Designing a minibinder against a dUTP diphosphatase

How does a helical binder grip a surface made mostly of loops, where oily side chains lie among exposed backbone groups and charges of both signs? This is the problem posed by a site on the dUTP diphosphatase of GvMRE, an endosymbiont of Glomus versiforme. All structures and binding effects described here are computed, not measured in a laboratory.

The target sequence is: MISLETWRMIQDKQKELDQRIYQQAQVDWKWRSFANAKRLKLNILIEISEFANELKTFKIWHKKGEINQTKAQVELVDCLCFFLGLWNIYQIDFTNYQFFFPAEKKDFNDLLTQFFSQSEKLTILKKTRKLSKKAQQTYYDWLQIFSEITLKLQMNEKKLLDVYNKKNKINQQRVIRGY

The starting binder, 73 residues long, is: QRVNLSRYMAPAGIDRLRKRLARGDEEAASFLADAVSEIRVQLGLPPLTEEQKAEIRRAAPDRTFDVGLAFLD

Predicted starting complex, target first:
């Protein structure tokens, strides 16, 4: 279970990083733009594919065995980083987010299918403005699936924060180096 | 229960957690152990040790919820 305080801390760290990346990249679109929202949504879909490829649970020829927990957890956090990019563009607040413990156990293939489906459903707007409650619900639904995946990967709050902070540190160093 | 867990998670989620714990679900037991540890930190108490978390996870299915909540005073 991830506290509101931890979510807000991760949200703020990701916003700071994304603003530094935006300033360095010198792109011809604004940070809070439809062009950036489309790019971020596509990046989420790409990162989910990289996460799925680390799990390998959908591959018929894959020998049944251990998931590389460390690599899978890092790839999952990459999905969160791009998602928080969208979250921050639309200034969504964690105050009303609530995790609901799932009634039934799901396997990774069910969770992956839902993760792709819910990522495609994320509402983005041609004119950046405050999302309606219905549009915000698409983001809460994404976090519900993300959080269910953290259960499967045994990622508690401490582990999620540790992996995120390592990833954020690496990305901050890339900005300083100019890549 | 003496500790009002509904201040930390939705009541419907608590009911689902109890039902899965009663079925011996290891994922539910691990979630409870971690949730109790995280709530303790929010209350200014030390987090659970790995041995204390293991005590929750190995409890009999009909006792796991109560064993976990005992760590919240």

The binder's first helix lies along the target loop from F101 to K105, while its second reaches target M1, F99, L151 and N156. Each variant is built on the best design so far and compared with it. Residues belong to the binder unless marked as the target's.

We first examine R20L/D25Q/Q42D. R20, in helix 1, rests against target F101 and K105 and hydrogen-bonds to the target's P102 backbone. Loop residue D25 grazes target K105, and Q42 in helix 2 grazes target S3. Predicted binding is greatly diminished, and no reliable bound structure emerges. Leucine cannot make arginine's hydrogen bond, which may matter, though the three replacements cannot be separated.

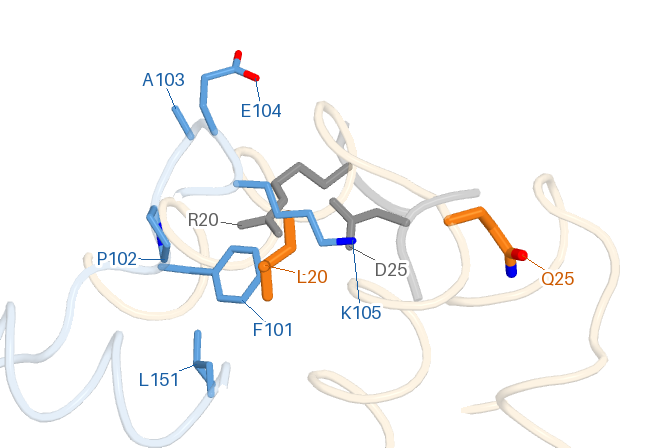
R20L and D25Q overlaid on the earlier pose near target F101, P102 and K105, with old side chains gray, new ones orange and target residues blue. The close-ups each come from a single predicted structure, whose polar contacts are dashed; some don't hold up in repeat predictions, and the text doesn't count them.

Next, helix 2 receives E27Q/F31E. E27 touches target K105 and L151, and F31 nestles among target M1, F99, F101 and L151. The computed outcome is a steep decline in binding, with no settled pose. Placing a carboxylate among these nonpolar side chains is probably costly, although E27Q may contribute.

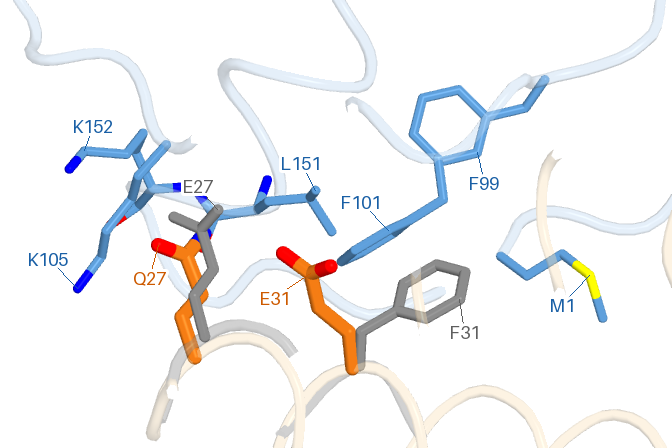
F31E and E27Q overlaid on the earlier pose near target M1, F99, F101 and L151.

In G13N/Q42R, the old glycine in helix 1 only brushes target F101, as Q42 does target S3. Relative to the starting design, the pair strengthens the predicted association and is carried forward. N13 lies against target F101 and hydrogen-bonds to the target backbone at F99 and F101, while R42 remains peripheral. Elsewhere, E27 gains a salt bridge to target K152 and some packing is lost. Asparagine is the likelier contributor, since its amide can both donate and accept hydrogen bonds along an exposed backbone.

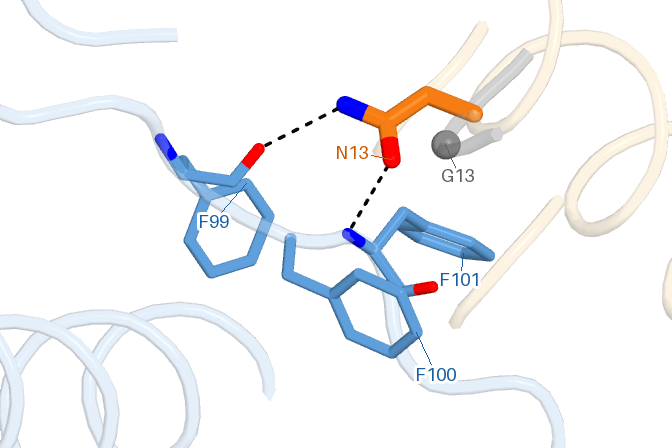
G13N beside target F99, F100 and F101.

Consider L17A/F31Y. L17, in helix 1, contacts target F101, part of the nonpolar cluster around F31. Modelled binding is sharply diminished, leaving no dependable pose. Alanine may open a gap, or tyrosine's hydroxyl may fit poorly in an oily pocket.

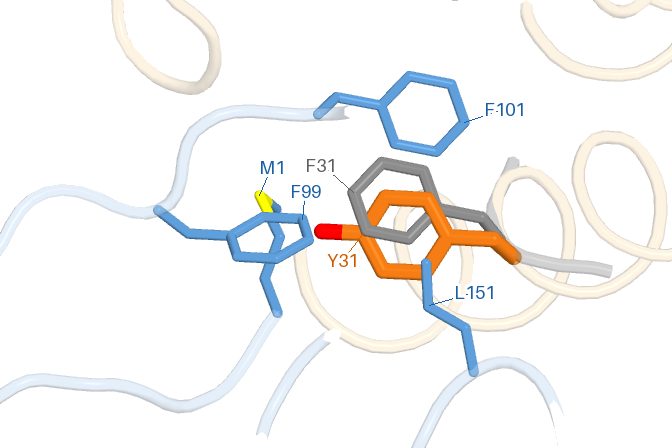
F31Y overlaid on the earlier pose among target M1, F99, F101 and L151.

The binder now receives D25Q/E26L, at two acidic residues that skim target K105 where the loop enters helix 2. The result is a large predicted decline, and the binder cannot be placed with confidence. Such light contacts do not explain it, though lost attraction to the lysine is possible.

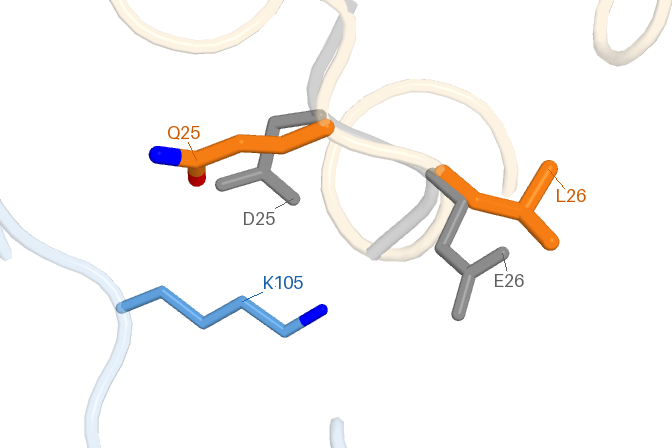
D25Q and E26L overlaid on the earlier pose near target K105.

L17I/S30Y alters the leucine against target F101 and a helix 2 serine with no lasting contact. It strengthens the modelled association, and both replacements are kept. I17 still meets target F101, while Y30 reaches target Q154. The larger ring plausibly extends the interface, but isoleucine's different shape may also help.

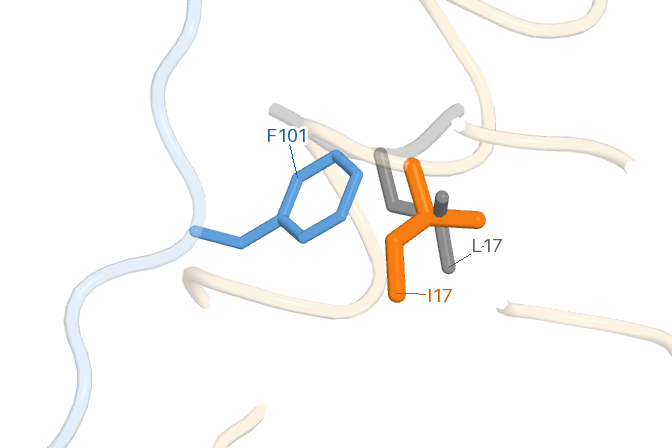
L17I beside target F101.

Here we examine Y30D/E38Q. Y30 leans on target Q154, and E38, in helix 2, sits near the like charge of target E157. Predicted binding falls greatly, with no trustworthy pose. Neutralizing E38 should ease repulsion, so suspicion falls on exchanging the ring for a short acid, though neither change is tested alone.

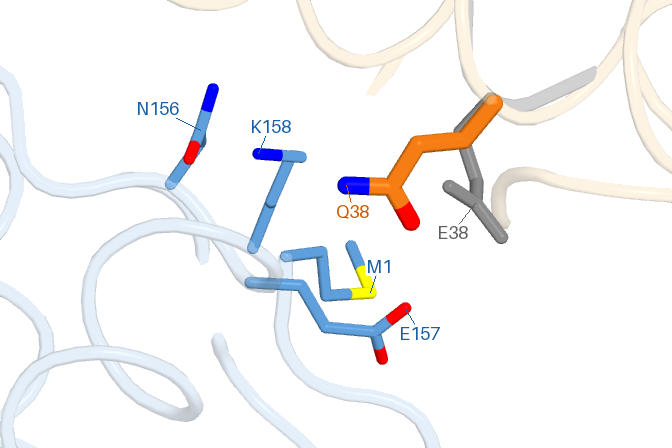
E38Q overlaid on the earlier pose near target M1, N156 and E157.

The next change is N13V/E26W. N13 bonds to the target backbone at F99 and F101, and E26 by now forms a salt bridge with target K105. Computed binding declines severely, and the pose is uncertain. Valine's side chain cannot hydrogen-bond and tryptophan has no charge, so either loss could be responsible.

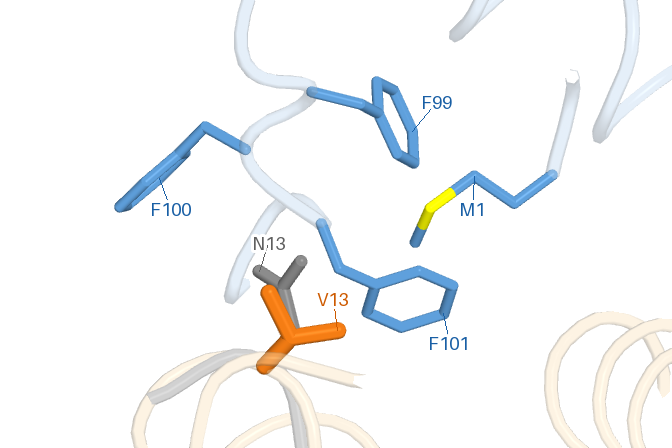
N13V overlaid on the earlier pose near target F99, F100 and F101.

R16L/I17V changes neighbours in helix 1. R16 lies against target F100, F101 and A103 and bonds to the target's F101 backbone, while I17 also touches that residue. Against the best design so far, the predicted association weakens. L16 retains contact with target F101 and A103 but loses the hydrogen bond, and V17 still reaches target F101. D34 also loses its bond to target N156. Poorer polar anchoring and a smaller side chain at 17 are plausible causes.

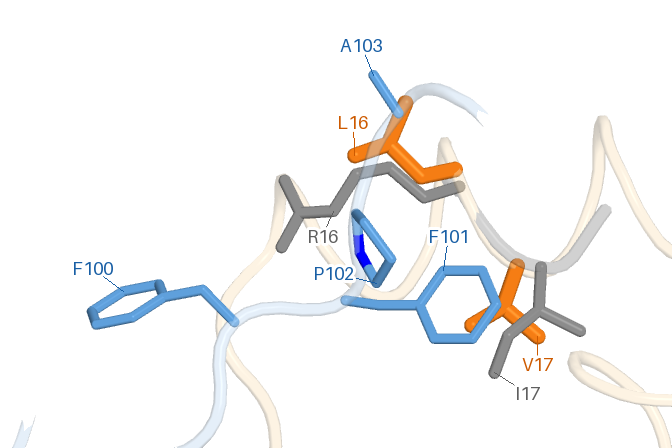
R16L and I17V beside target F100, F101 and A103.

Now take R20F/D34T. R20 bonds to the target's P102 backbone, and D34, in helix 2, to target N156. Binding is predicted to be much diminished. F20 lies against target F101, A103 and E104 without the hydrogen bond, T34 hardly reaches the target, and R23 loses its salt bridge to target E104. New contacts, including a bridge from D25 to target K105, apparently cannot compensate.

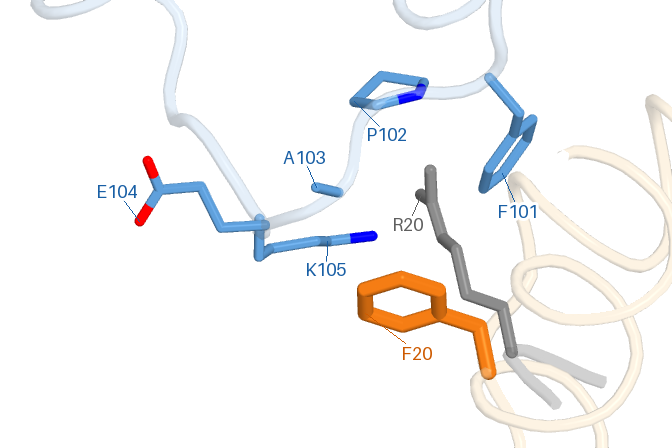
R20F beside the target loop from F101 to K105.

Another change to helix 1 is N13G/D15E. N13 holds the target backbone at F99 and F101, whereas D15 has no consistent partner. The modelled outcome is a large decline, without a credible pose. Losing the amide is the likely cost, but the starting design has a pose despite its glycine, so D15E or the intervening replacements may also matter.

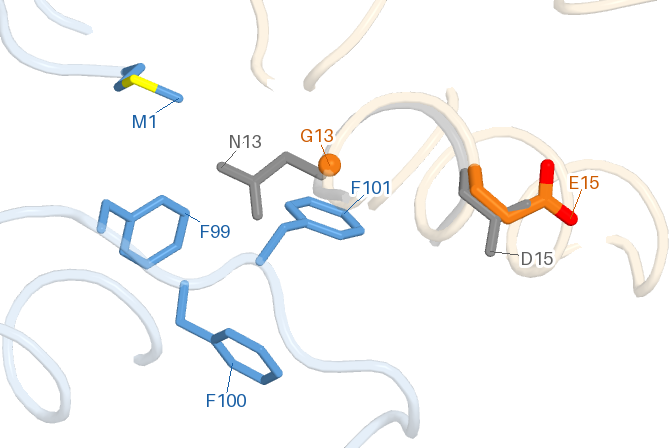
N13G and D15E overlaid on the earlier pose near target F99, F100 and F101.

E26D/Y30R/D34E changes the partners of target K105, Q154 and N156, respectively. It leaves the predicted association about the same and is not kept. D26 preserves the salt bridge, and R30 touches target Q154 while bonding to the target's L151 backbone. E34 contacts target N156 without a hydrogen bond, and E38 gains one to the target's M1 backbone. Gains and losses may cancel.

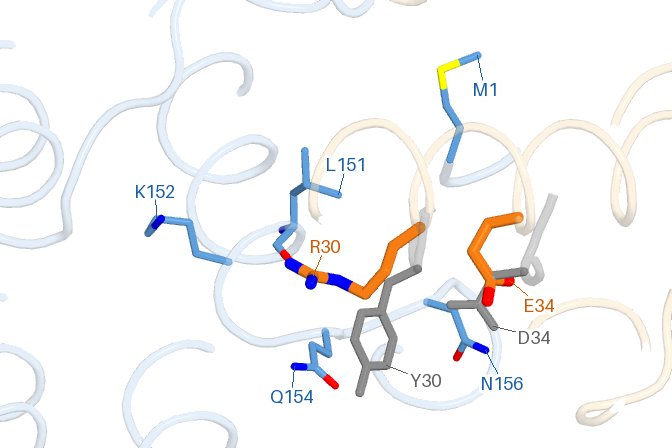
D34E and Y30R near target L151, Q154 and N156.

We turn to D34N/K53R. D34 bonds to target N156, which K53 in helix 3 only brushes. Computed binding is essentially unaffected, so the best design so far stands. Both new side chains merely graze target N156, while Y30 and E38 gain bonds to the target backbone at Q154 and M1. The bond from D34 seems dispensable when others can substitute.

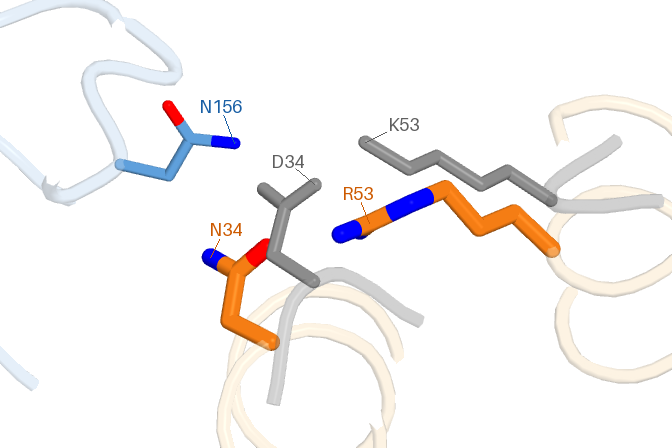
D34N and K53R near target N156.

With R16Y/R20F, the change falls on the arginines that bond to the target backbone at F101 and P102. The predicted outcome is a decline. Y16 touches only target A103, while F20 keeps arginine's packing partners. Both backbone bonds disappear, as do N13's bond to target F99 and R23's bridge to target E104. Aromatic bulk appears a poor substitute for this polar network, even with new salt bridges to target K105.

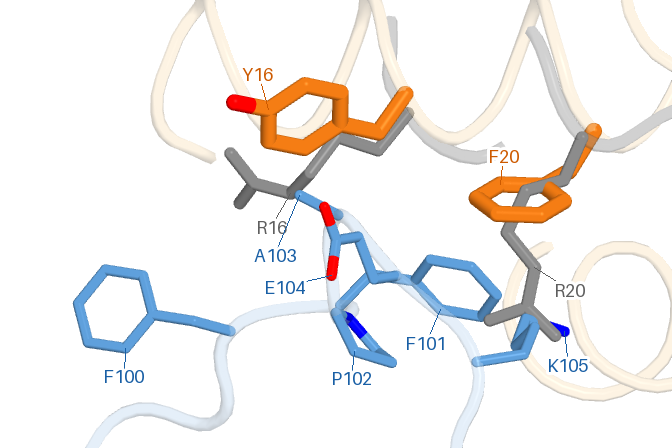
R20F and R16Y along the target loop from F100 to K105.

R20M/D34L replaces the residues that hydrogen-bond to target P102 and N156. It greatly weakens the modelled association, and no convincing pose remains. Neither new side chain can supply those bonds. Every variant lacking R20 fares worse, suggesting that the arginine matters, although it is never replaced alone.

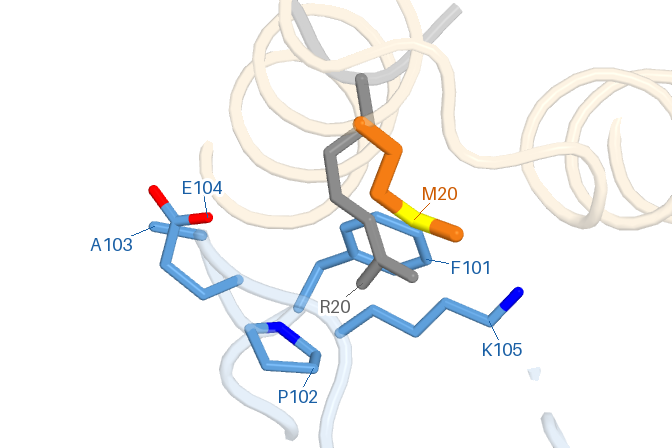
R20M overlaid on the earlier pose near target F101, P102 and K105.

Here A10S/E38A/V41A is examined. A10 in a loop and V41 in helix 2 make no persistent contact, while E38 lies near target E157. Predicted binding is enhanced, and all three are kept. S10 and A41 stay clear of the target, and A38 just brushes target M1. Y30 and D34 gain bonds to the target backbone at Q154 and M1, respectively. Relief of charge repulsion is a reasonable inference, provided Y30D accounts for the earlier loss with E38Q.

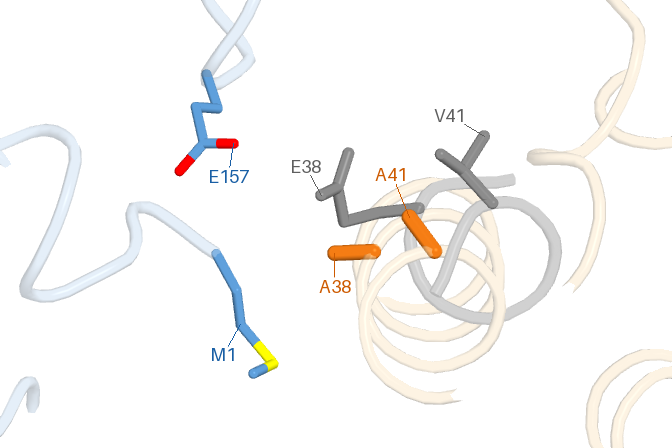
E38A and V41A near target M1 and E157.

The best design overall carries A10S/G13N/L17I/S30Y/E38A/V41A/Q42R and is predicted to bind far better than the start, through a confidently modelled interface. Its sequence is: QRVNLSRYMSPANIDRIRKRLARGDEEAAYFLADAVSAIRARLGLPPLTEEQKAEIRRAAPDRTFDVGLAFLD

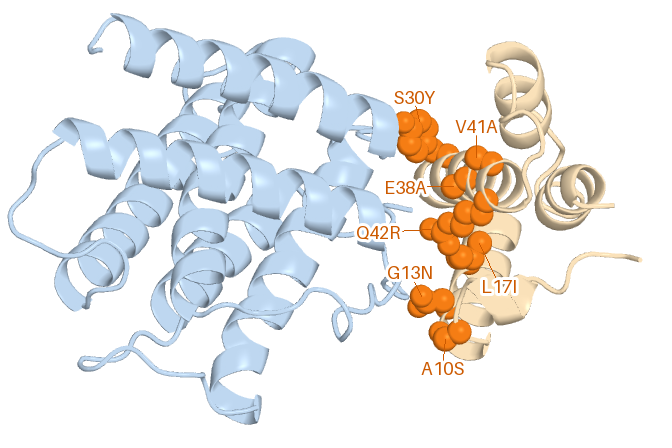
The final complex, with the target pale blue, the binder pale orange and side chains that differ from the start as orange spheres.

The predictions favor a nonpolar centre surrounded by hydrogen bonds to the target's backbone. At the centre, F31 sits among target M1, F99, F101 and L151, supported by I17, A28 and A35. Along helix 1, they favor asparagine at 13 and arginines at 16 and 20, which pack against the target loop while bonding to its backbone. At the rim, charges are complementary: R23 pairs with target E104, an acid at 26 with target K105, and E27 with target K152.

Helix 2 allows some freedom, accepting tyrosine or arginine at 30 and aspartate, glutamate or asparagine at 34 in the combinations tried, with a small neutral residue favored at 38. Because the replacements come in groups, each preference remains an inference. With that caution, the predictions advise against adding polarity at 31, shrinking 17, putting a short acid at 30, or trading the polar groups at 13, 16, 20 and 26 for hydrophobic bulk.